Mutants of a nanobody designed against an AlpA family transcriptional regulator

Target, an AlpA family transcriptional regulator from Alphaproteobacteria: MATNIPLEHRLISKPQLMELLSWSESSIDRRLREDLDFPRPVRLGPHTVRWRLADVLDFIDSLPLAEEEWR

Starting binder, a 120-residue nanobody (VHH): QVQLVESGGGLVQPGGSLRLSCAASGFTFSNHIMTWVRQAPGKGPEWIAVIVRNGATLRTDSTKGRFTISRDNAKNTLYLQMTSLKPEDTALYYCAKYNRYSSPLDDGYRGPGTQVTVSS

Computed backbone of the complex, before any changes:
């Protein structure tokens, strides 16, 4: 019986990435062009890209905690 | 030393609801990505949902939106709200601290689990 794909192998769409980062599509596209440390997508077809969830989570985990500066 | 203790499981009829809680200690809970994972008898582990530090979440499609992960960083507590429970949801449910290169079921990253049994 098939099991759920492990978290490290799961792929997410750009809308899911936007939700996890709380970023606009243009912000993601700019970061992808300008930041070599931003997670690279995998290409599933000519117009279809996905991100490895584990790469996205590692990126998020590496960001400074801005909310500690707010009240 | 990471400590996670799940609670809130039990026997419930199909269609019912449960809220699982996970008390965390031994690490700075608010700094970490947290997950819920379940394991049914004779099956491998299945992740349910993940929540990142700012509260954004992602859920597995297999539960069809019936389960909602949340956290209360002030109380060092992770939650899983479960609704419309089905017999196939019967499993041991684990709270886990996310780590990319370790299984969430490795001892250093999870609690002992809380049993959820959905049966009439």
């Amino acid at each position: 019986m098939a099991t759920n794909i492990p978290l490290e192998h799961r792929l997410i769409s750009k809308p899911q990435l936007m939700e996890l980062l709380s970023w606009s599509e243009s912000s993601i596209d700019r970061r992808l062009r300008e930041d070599l440390d931003f997670p690279r997508p995998v290409r599933l077809g000519p117009h279809t890209v996905r991100w490895r969830l584990a790469d996205v989570l590692d990126f998020i985990d590496s960001l400074p905690l801005a909310e500690e500066e707010w009240r | 030393q990471v400590q996670l203790v799940e609670s809130g499981g039990g026997l419930v009829q199909p269609g019912g609801s449960l809220r699982l809680s996970c008390a965390a200690s031994g690490f700075t809970f608010s700094n970490h990505i947290m997950t819920w994972v379940r394991q049914a008898p004779g099956k491998g582990p299945e992740w349910i949902a993940v929540i990142v530090r700012n509260g954004a979440t992602l859920r597995t499609d297999s539960t069809k939106g019936r389960f909602t992960i949340s956290r209360d960083n002030a109380k060092n507590t992770l939650y899983l709200q479960m609704t419309s429970l089905k017999p196939e949801d019967t499993a041991l449910y684990y709270c886990a601290k996310y780590n990319r290169y370790s299984s969430p079921l490795d001892d250093g990253y999870r609690g002992p689990g809380t049993q959820v049994t959905v049966s009439s």

The site combines helices and loops. The target offers hydrophobic side chains at Leu7, Leu20, Leu53, Leu57, Ile60 and Leu65, polar ones at Arg10 and Gln16, and an acidic stretch at Asp55, Asp58 and Asp61. Numbering is sequential along each chain, with no antibody scheme. All structures and effects on binding here are a prediction model's presumably reasonable estimates, not measurements. Each mutant is made from and compared with the current lead, initially the starting binder.

If the binder carried V52F, would its predicted binding get stronger?

Result: No, it would weaken greatly. Val52 in CDR2 rests against target Ile60, and with phenylalanine there the binder has no reliable modelled position. The ring is probably too bulky for the space, and the starting binder remains the current lead.

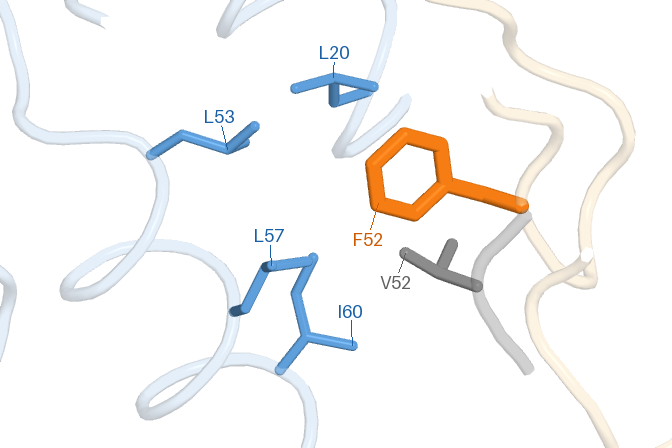
V52F, with the old side chain in gray, the new one in orange and target Leu20, Leu53, Leu57 and Ile60 in blue. These views use one predicted model apiece and draw its polar contacts as dashes; the text counts only contacts that most of the models share.

What is the predicted binding consequence of L58F+R100I?

Result: Reduced binding, so both mutations are dropped. Leu58 in CDR2 contacts target Gln16, Leu20 and Leu53, while Arg100 in CDR3 forms salt bridges with target Asp55 and Asp58. The mutant cannot be placed with confidence. Added bulk, lost charge or both could be responsible.

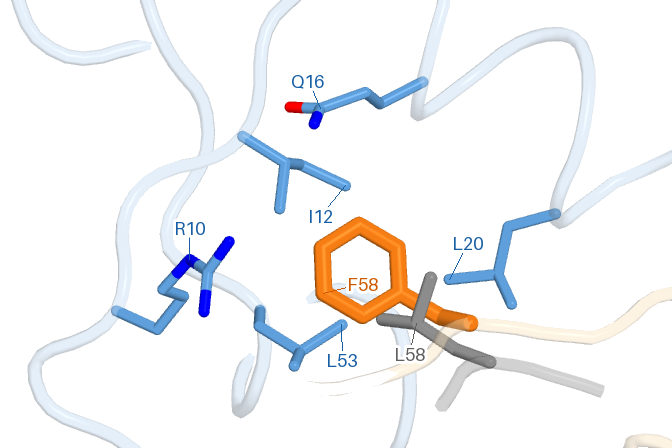
L58F beside target Arg10, Ile12, Gln16, Leu20 and Leu53.

Does I33Y strengthen the modelled binding?

Result: No, it gets much weaker, and isoleucine stays. Ile33 in CDR1 lies against target Leu57 and Asp61, whereas the tyrosine mutant yields no trustworthy complex. A large aromatic group seems a poor fit against this helix.

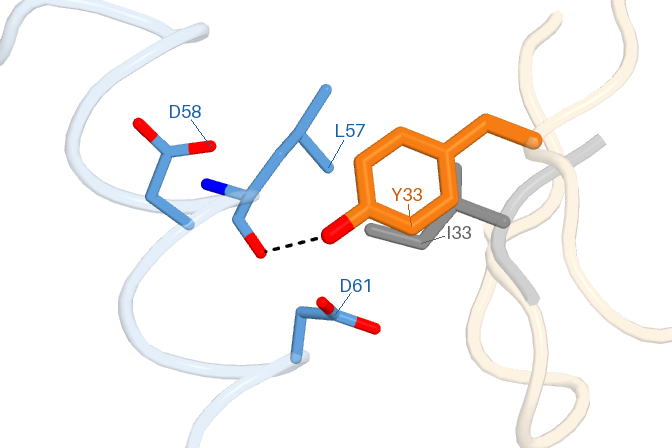
I33Y beside target Leu57, Asp58 and Asp61.

Is the computed effect of R100K on affinity positive, negative or null?

Result: Positive, and this mutant becomes the current lead. Binder Arg100 touches target Ala54 and pairs with Asp55 and Asp58, while lysine simply leans on Asp58. Elsewhere, binder Ile33 reaches target Ile60, and binder Asn54 gains hydrogen bonds to target Ser22 and the Leu20 backbone. The smaller cation may let the other loops settle better, outweighing the lost salt bridges.

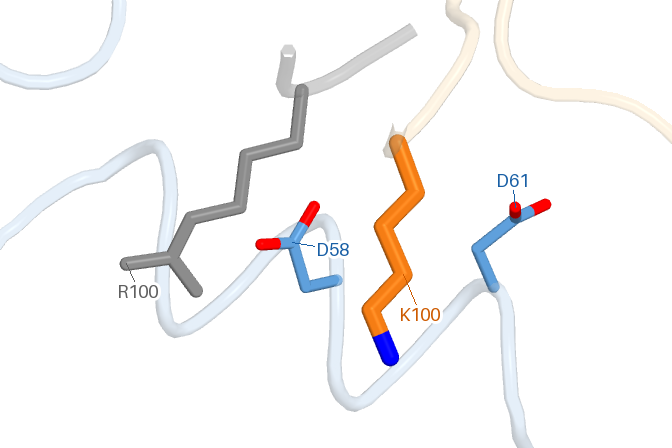
R100K near target Asp58 and Asp61, with the old binder laid onto the new pose.

Is Y98F expected to keep, gain or lose binding?

Result: It is expected to lose binding and is set aside. Tyr98 in CDR3 hydrogen-bonds to target Asp58 and the Ala54 backbone. Phenylalanine keeps the contacts with target Leu7 and Leu57 but makes neither bond. The hydroxyl appears to be worth more than the salt bridge that binder Lys100 now forms with target Asp58.

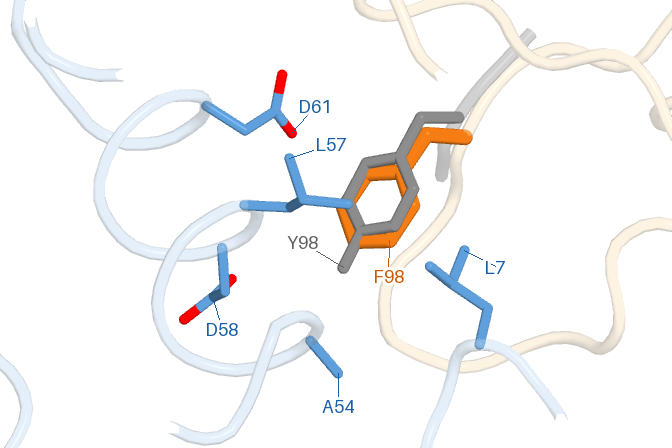
Y98F among target Leu7, Ala54, Leu57, Asp58 and Asp61.

If the binder carried L58Q, would its modelled binding get stronger?

Result: Yes, it would, and the mutation is carried forward. In the current lead, binder Leu58 touches target Arg10, Gln16 and Leu53. Glutamine hydrogen-bonds to Arg10 while lying against Leu20 and Leu53, so it plausibly suits this border between polar and nonpolar surface. The binder shifts, its Asn54 gaining a bond to the target Glu19 backbone and its Trp47 trading target Leu53 for Glu8.

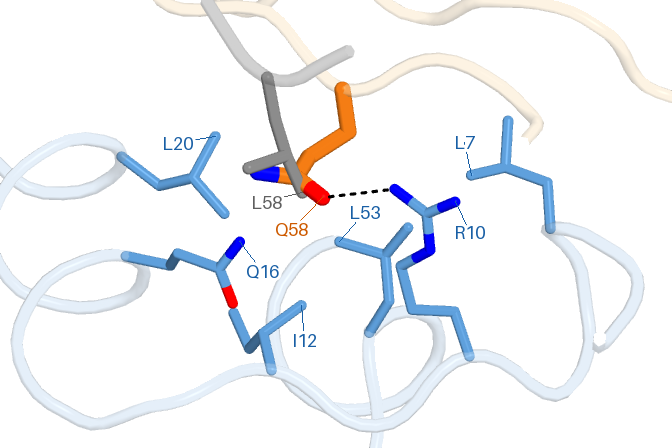
L58Q among target Leu7, Arg10, Ile12, Gln16, Leu20 and Leu53.

How is I33W predicted to affect binding?

Result: Binding is sharply reduced in the prediction, so the current lead stands. Binder Ile33 contacts target Leu57, Ile60 and Asp61. Tryptophan touches Leu57 and Asp58 and hydrogen-bonds to Asp61, but with the binder in a different orientation. As with tyrosine, the ring probably cannot fit where isoleucine does.

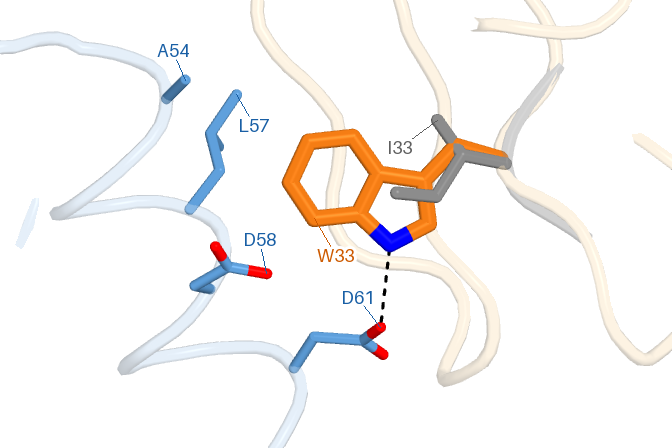
I33W near target Ala54, Leu57, Asp58 and Asp61, with the old binder laid onto the new pose.

Does N99H strengthen the computed binding?

Result: No, it stays about the same, and the mutation is not kept. Asparagine and histidine at this CDR3 position both merely graze target Asp61, leaving little to gain or lose.

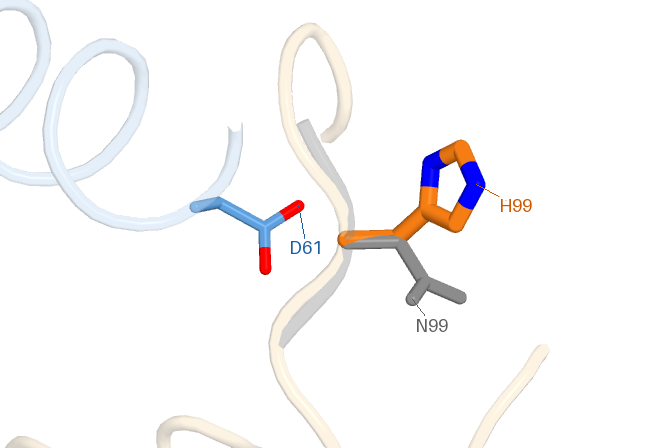
N99H beside target Asp61.

Is the predicted effect of R59N+Y98V on affinity positive, negative or null?

Result: Negative, so neither is retained. Binder residue 59 in CDR2 bonds to target Arg10 through its backbone either way. Binder Val98 gives up tyrosine's contacts with target Leu57, Asp58 and Asp61, touching Ile5 instead as the binder moves. That loss is the likelier cause, though the pair does not isolate it.

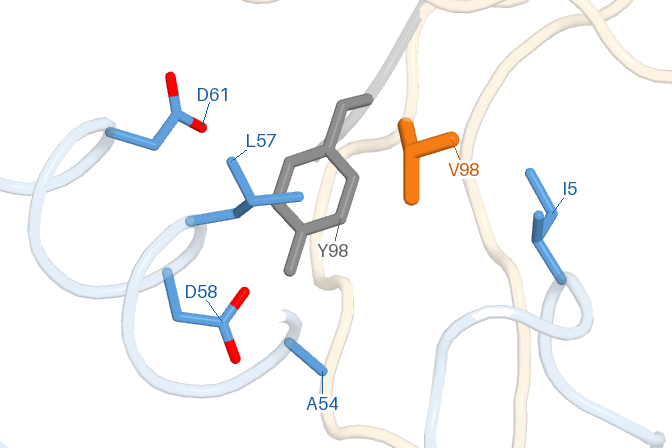
Y98V among target Ile5, Ala54, Leu57, Asp58 and Asp61.

Should N31D be expected to keep, gain or lose binding?

Result: It is expected to keep it, and the current lead is unchanged. Either side chain at this CDR1 position sits against target Leu65, and the added negative charge finds no partner.

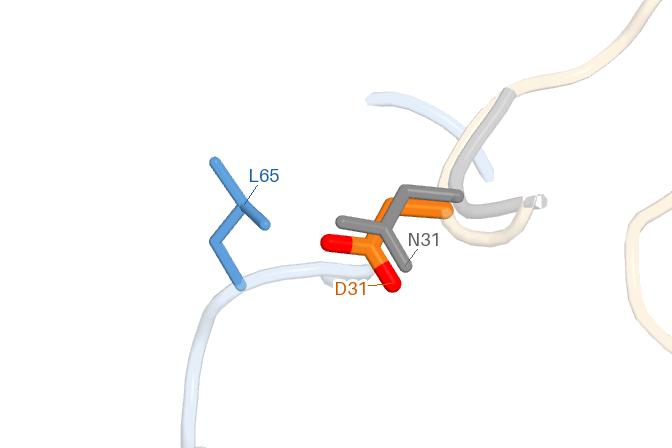
N31D beside target Leu65.

With Y98K, would the predicted binding get stronger?

Result: No, it would weaken severely, and tyrosine stays. Binder Lys98 still touches target Leu57 and forms salt bridges with Asp58 and Asp61. However, the binder shifts, parting its Ile33 from target Asp61 and its Lys100 from target Asp58. Complementary charge apparently cannot replace a broad ring tipped with a hydroxyl.

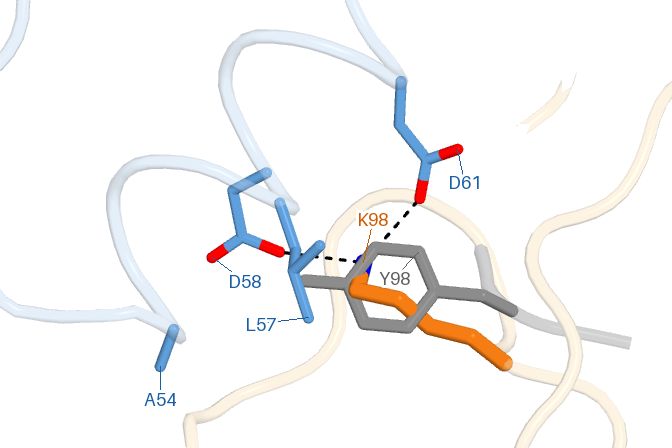
Y98K among target Ala54, Leu57, Asp58 and Asp61.

What is the modelled binding consequence of R53Q+L105K?

Result: Enhanced binding, making this the current lead. Arg53 in CDR2 lies against target Leu65, whereas glutamine only brushes Ile60. Position 105 in CDR3 has no lasting target contact before or after. The binder repositions, bringing its Thr35 onto target Ile5 and its framework Val37 and Pro45 onto target Pro6. This wider hold on the target's N-terminal loop may explain the gain, but neither mutation can be credited alone.

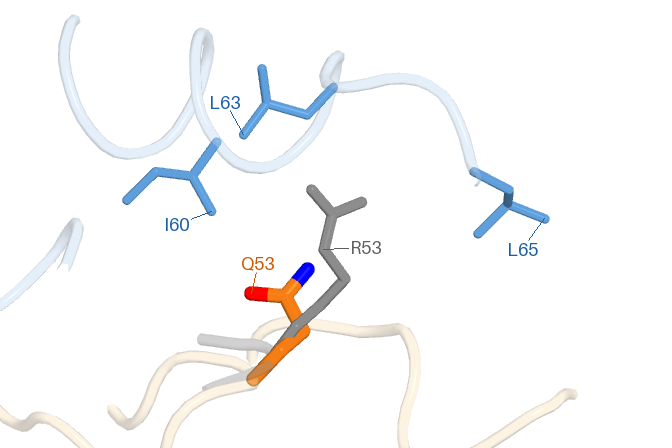
R53Q beside target Ile60, Leu63 and Leu65.

Does Q58G strengthen the predicted binding?

Result: No, it gets far weaker, and glutamine stays. Binder Gln58 bonds to target Arg10 and contacts Gln16, Leu20 and Leu53, while glycine scarcely reaches Leu20. The binder also shifts and loses contacts with target Ile5 and Pro6, suggesting that this side chain helps anchor the whole arrangement.

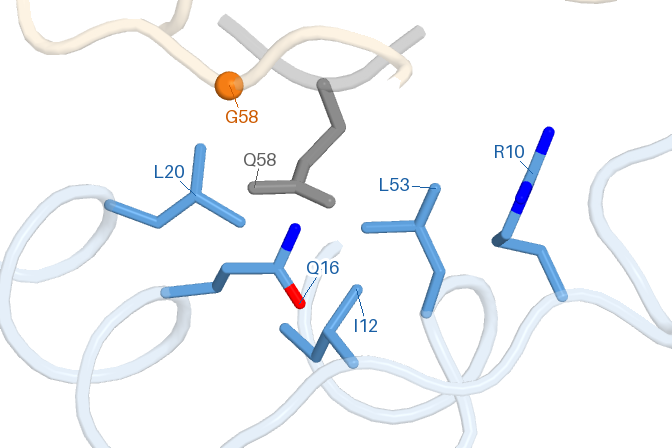
Q58G among target Arg10, Ile12, Gln16, Leu20 and Leu53.

Is the computed effect of R59E+N99L on affinity positive, negative or null?

Result: Roughly null, and the pair is not adopted. Binder residue 59 keeps its backbone bond to target Arg10 despite the charge reversal. Binder Asn99 now makes backbone bonds to target Asn4, which leucine preserves while adding one to Thr3. Main-chain bonding probably explains why both positions tolerate change.

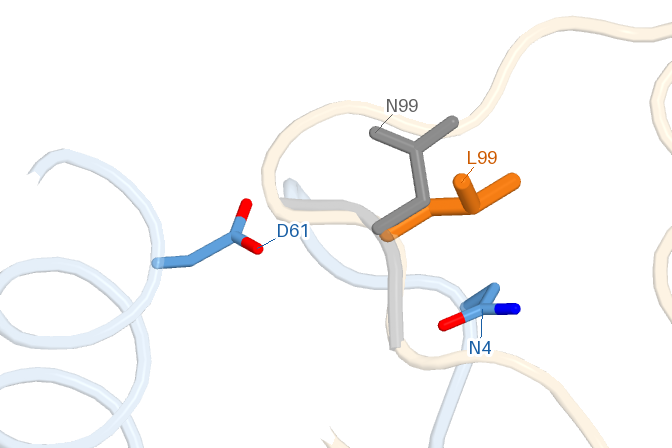
N99L beside target Asn4 and Asp61.

Is Y109W expected to keep, gain or lose binding?

Result: It is predicted to keep it, without displacing the current lead. Both aromatic residues at this CDR3 position only skim target Asn4. A new contact between binder Ser102 and that asparagine brings no evident benefit.

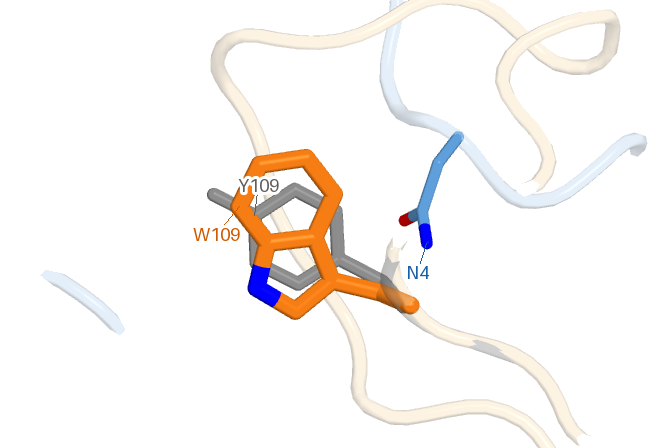
Y109W beside target Asn4.

If the binder carried Q58L+K100R, would its computed binding get stronger?

Result: No, it would weaken greatly, so this return to two starting residues is rejected. Binder Leu58 retains glutamine's packing but not its hydrogen bond to target Arg10. Binder Arg100 touches target Asp58 but lacks the bond that lysine now makes to Ser62. The binder also shifts. The result agrees with the earlier single mutants, although each mutation's share is unknown.

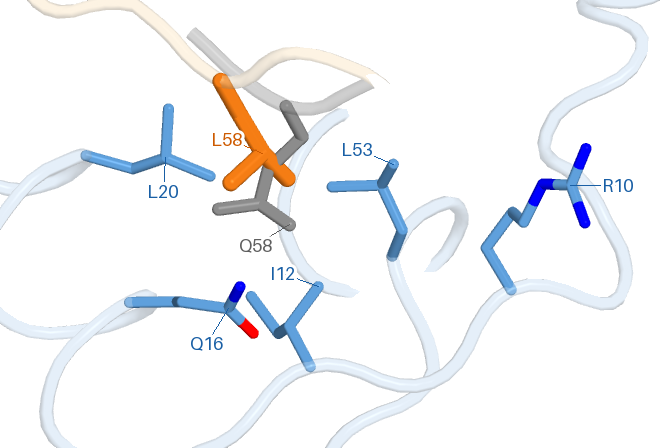
Q58L among target Arg10, Ile12, Gln16, Leu20 and Leu53.

What does A96F do to the predicted binding?

Result: It reduces it greatly, and alanine stays. Ala96, at the base of CDR3, lightly touches target Asn4 and Ile5. Phenylalanine makes no consistent target contact, and binder Thr35, Val37 and Pro45 lose contacts with target Ile5 or Pro6. The ring may crowd the surface that receives the N-terminal loop.

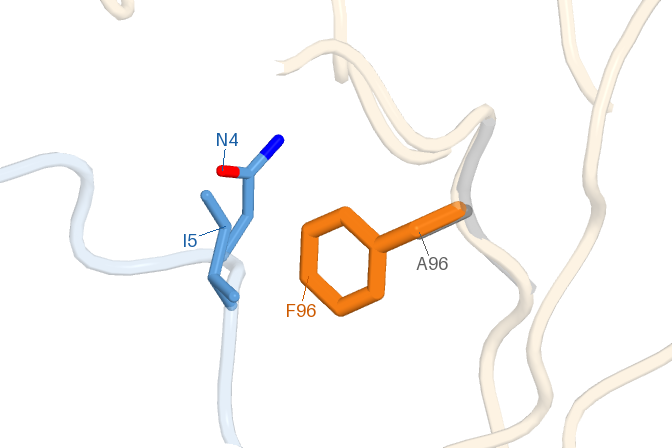
A96F beside target Asn4 and Ile5.

Does N54M strengthen the modelled binding?

Result: No, it gets much weaker, and the mutation is discarded. Asn54 in CDR2 hydrogen-bonds to target Ser22 and the Leu20 backbone, while methionine finds no stable contact. A short amide seems well matched to these polar groups at the end of a helix.

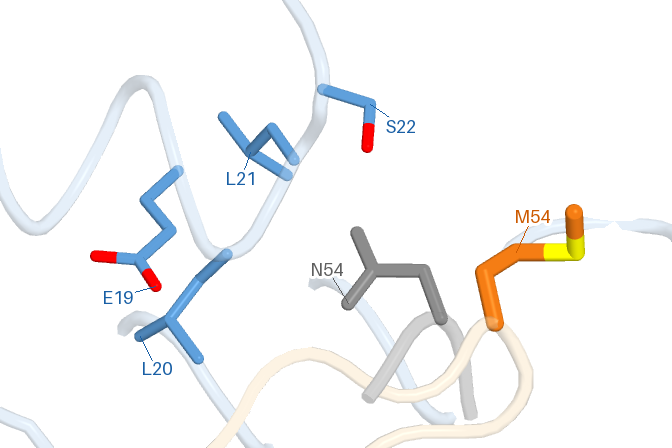
N54M beside target Glu19, Leu20, Leu21 and Ser22.

Is the predicted effect of Q58W on affinity positive, negative or null?

Result: Strongly negative, so the current lead stands. Binder Trp58 contacts target Arg10, Ile12, Leu20 and Leu53 but loses glutamine's hydrogen bond to Arg10. The binder moves and sheds contacts with target Ile5 and Pro6, probably to accommodate the large ring.

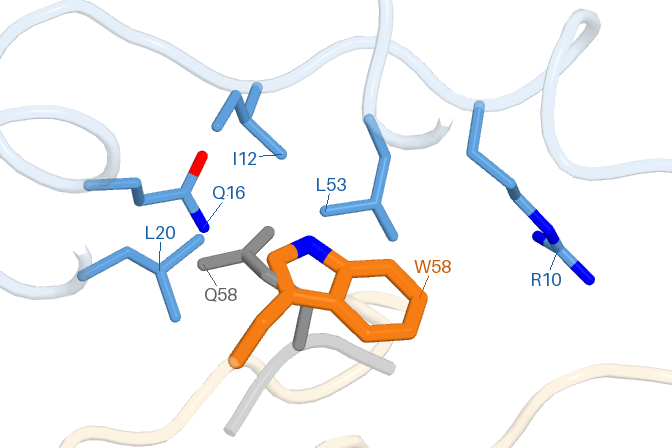
Q58W among target Arg10, Ile12, Gln16, Leu20 and Leu53.

The best design overall carries R53Q+L58Q+R100K+L105K. It is predicted to bind far better than the start, and its interface is modelled with confidence.

Its sequence: QVQLVESGGGLVQPGGSLRLSCAASGFTFSNHIMTWVRQAPGKGPEWIAVIVQNGATQRTDSTKGRFTISRDNAKNTLYLQMTSLKPEDTALYYCAKYNKYSSPKDDGYRGPGTQVTVSS

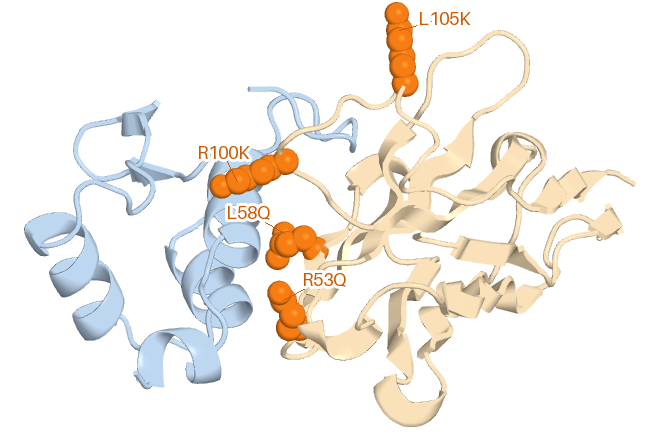
The final complex, with the target in pale blue, the binder in pale orange and side chains that differ from the start as orange spheres.

Against this target, the predictions favor compact aliphatic side chains on the hydrophobic helical surface: binder Ile33 on target Leu57 and Ile60, and binder Val52 on target Leu20. Around these they favor well-placed hydrogen bonds, from binder Gln58 to target Arg10, binder Asn54 to target Ser22 and the Leu20 backbone, and binder Tyr98 to target Asp58 and the Ala54 backbone. Lysine is preferred to arginine at binder position 100, and Gln53 and Lys105 are supported only as a pair.

The predictions also favor leaving room for the target's N-terminal loop to lie across binder Thr35, Val37, Pro45 and Trp47, with a small residue at 96. Binder positions 31, 59, 99 and 109 appear more tolerant. The changes to avoid are large rings at binder positions 33, 52, 58 and 96, removal of the hydrogen-bonding groups at 54, 58 and 98, and trading a well-fitted side chain for extra salt bridges.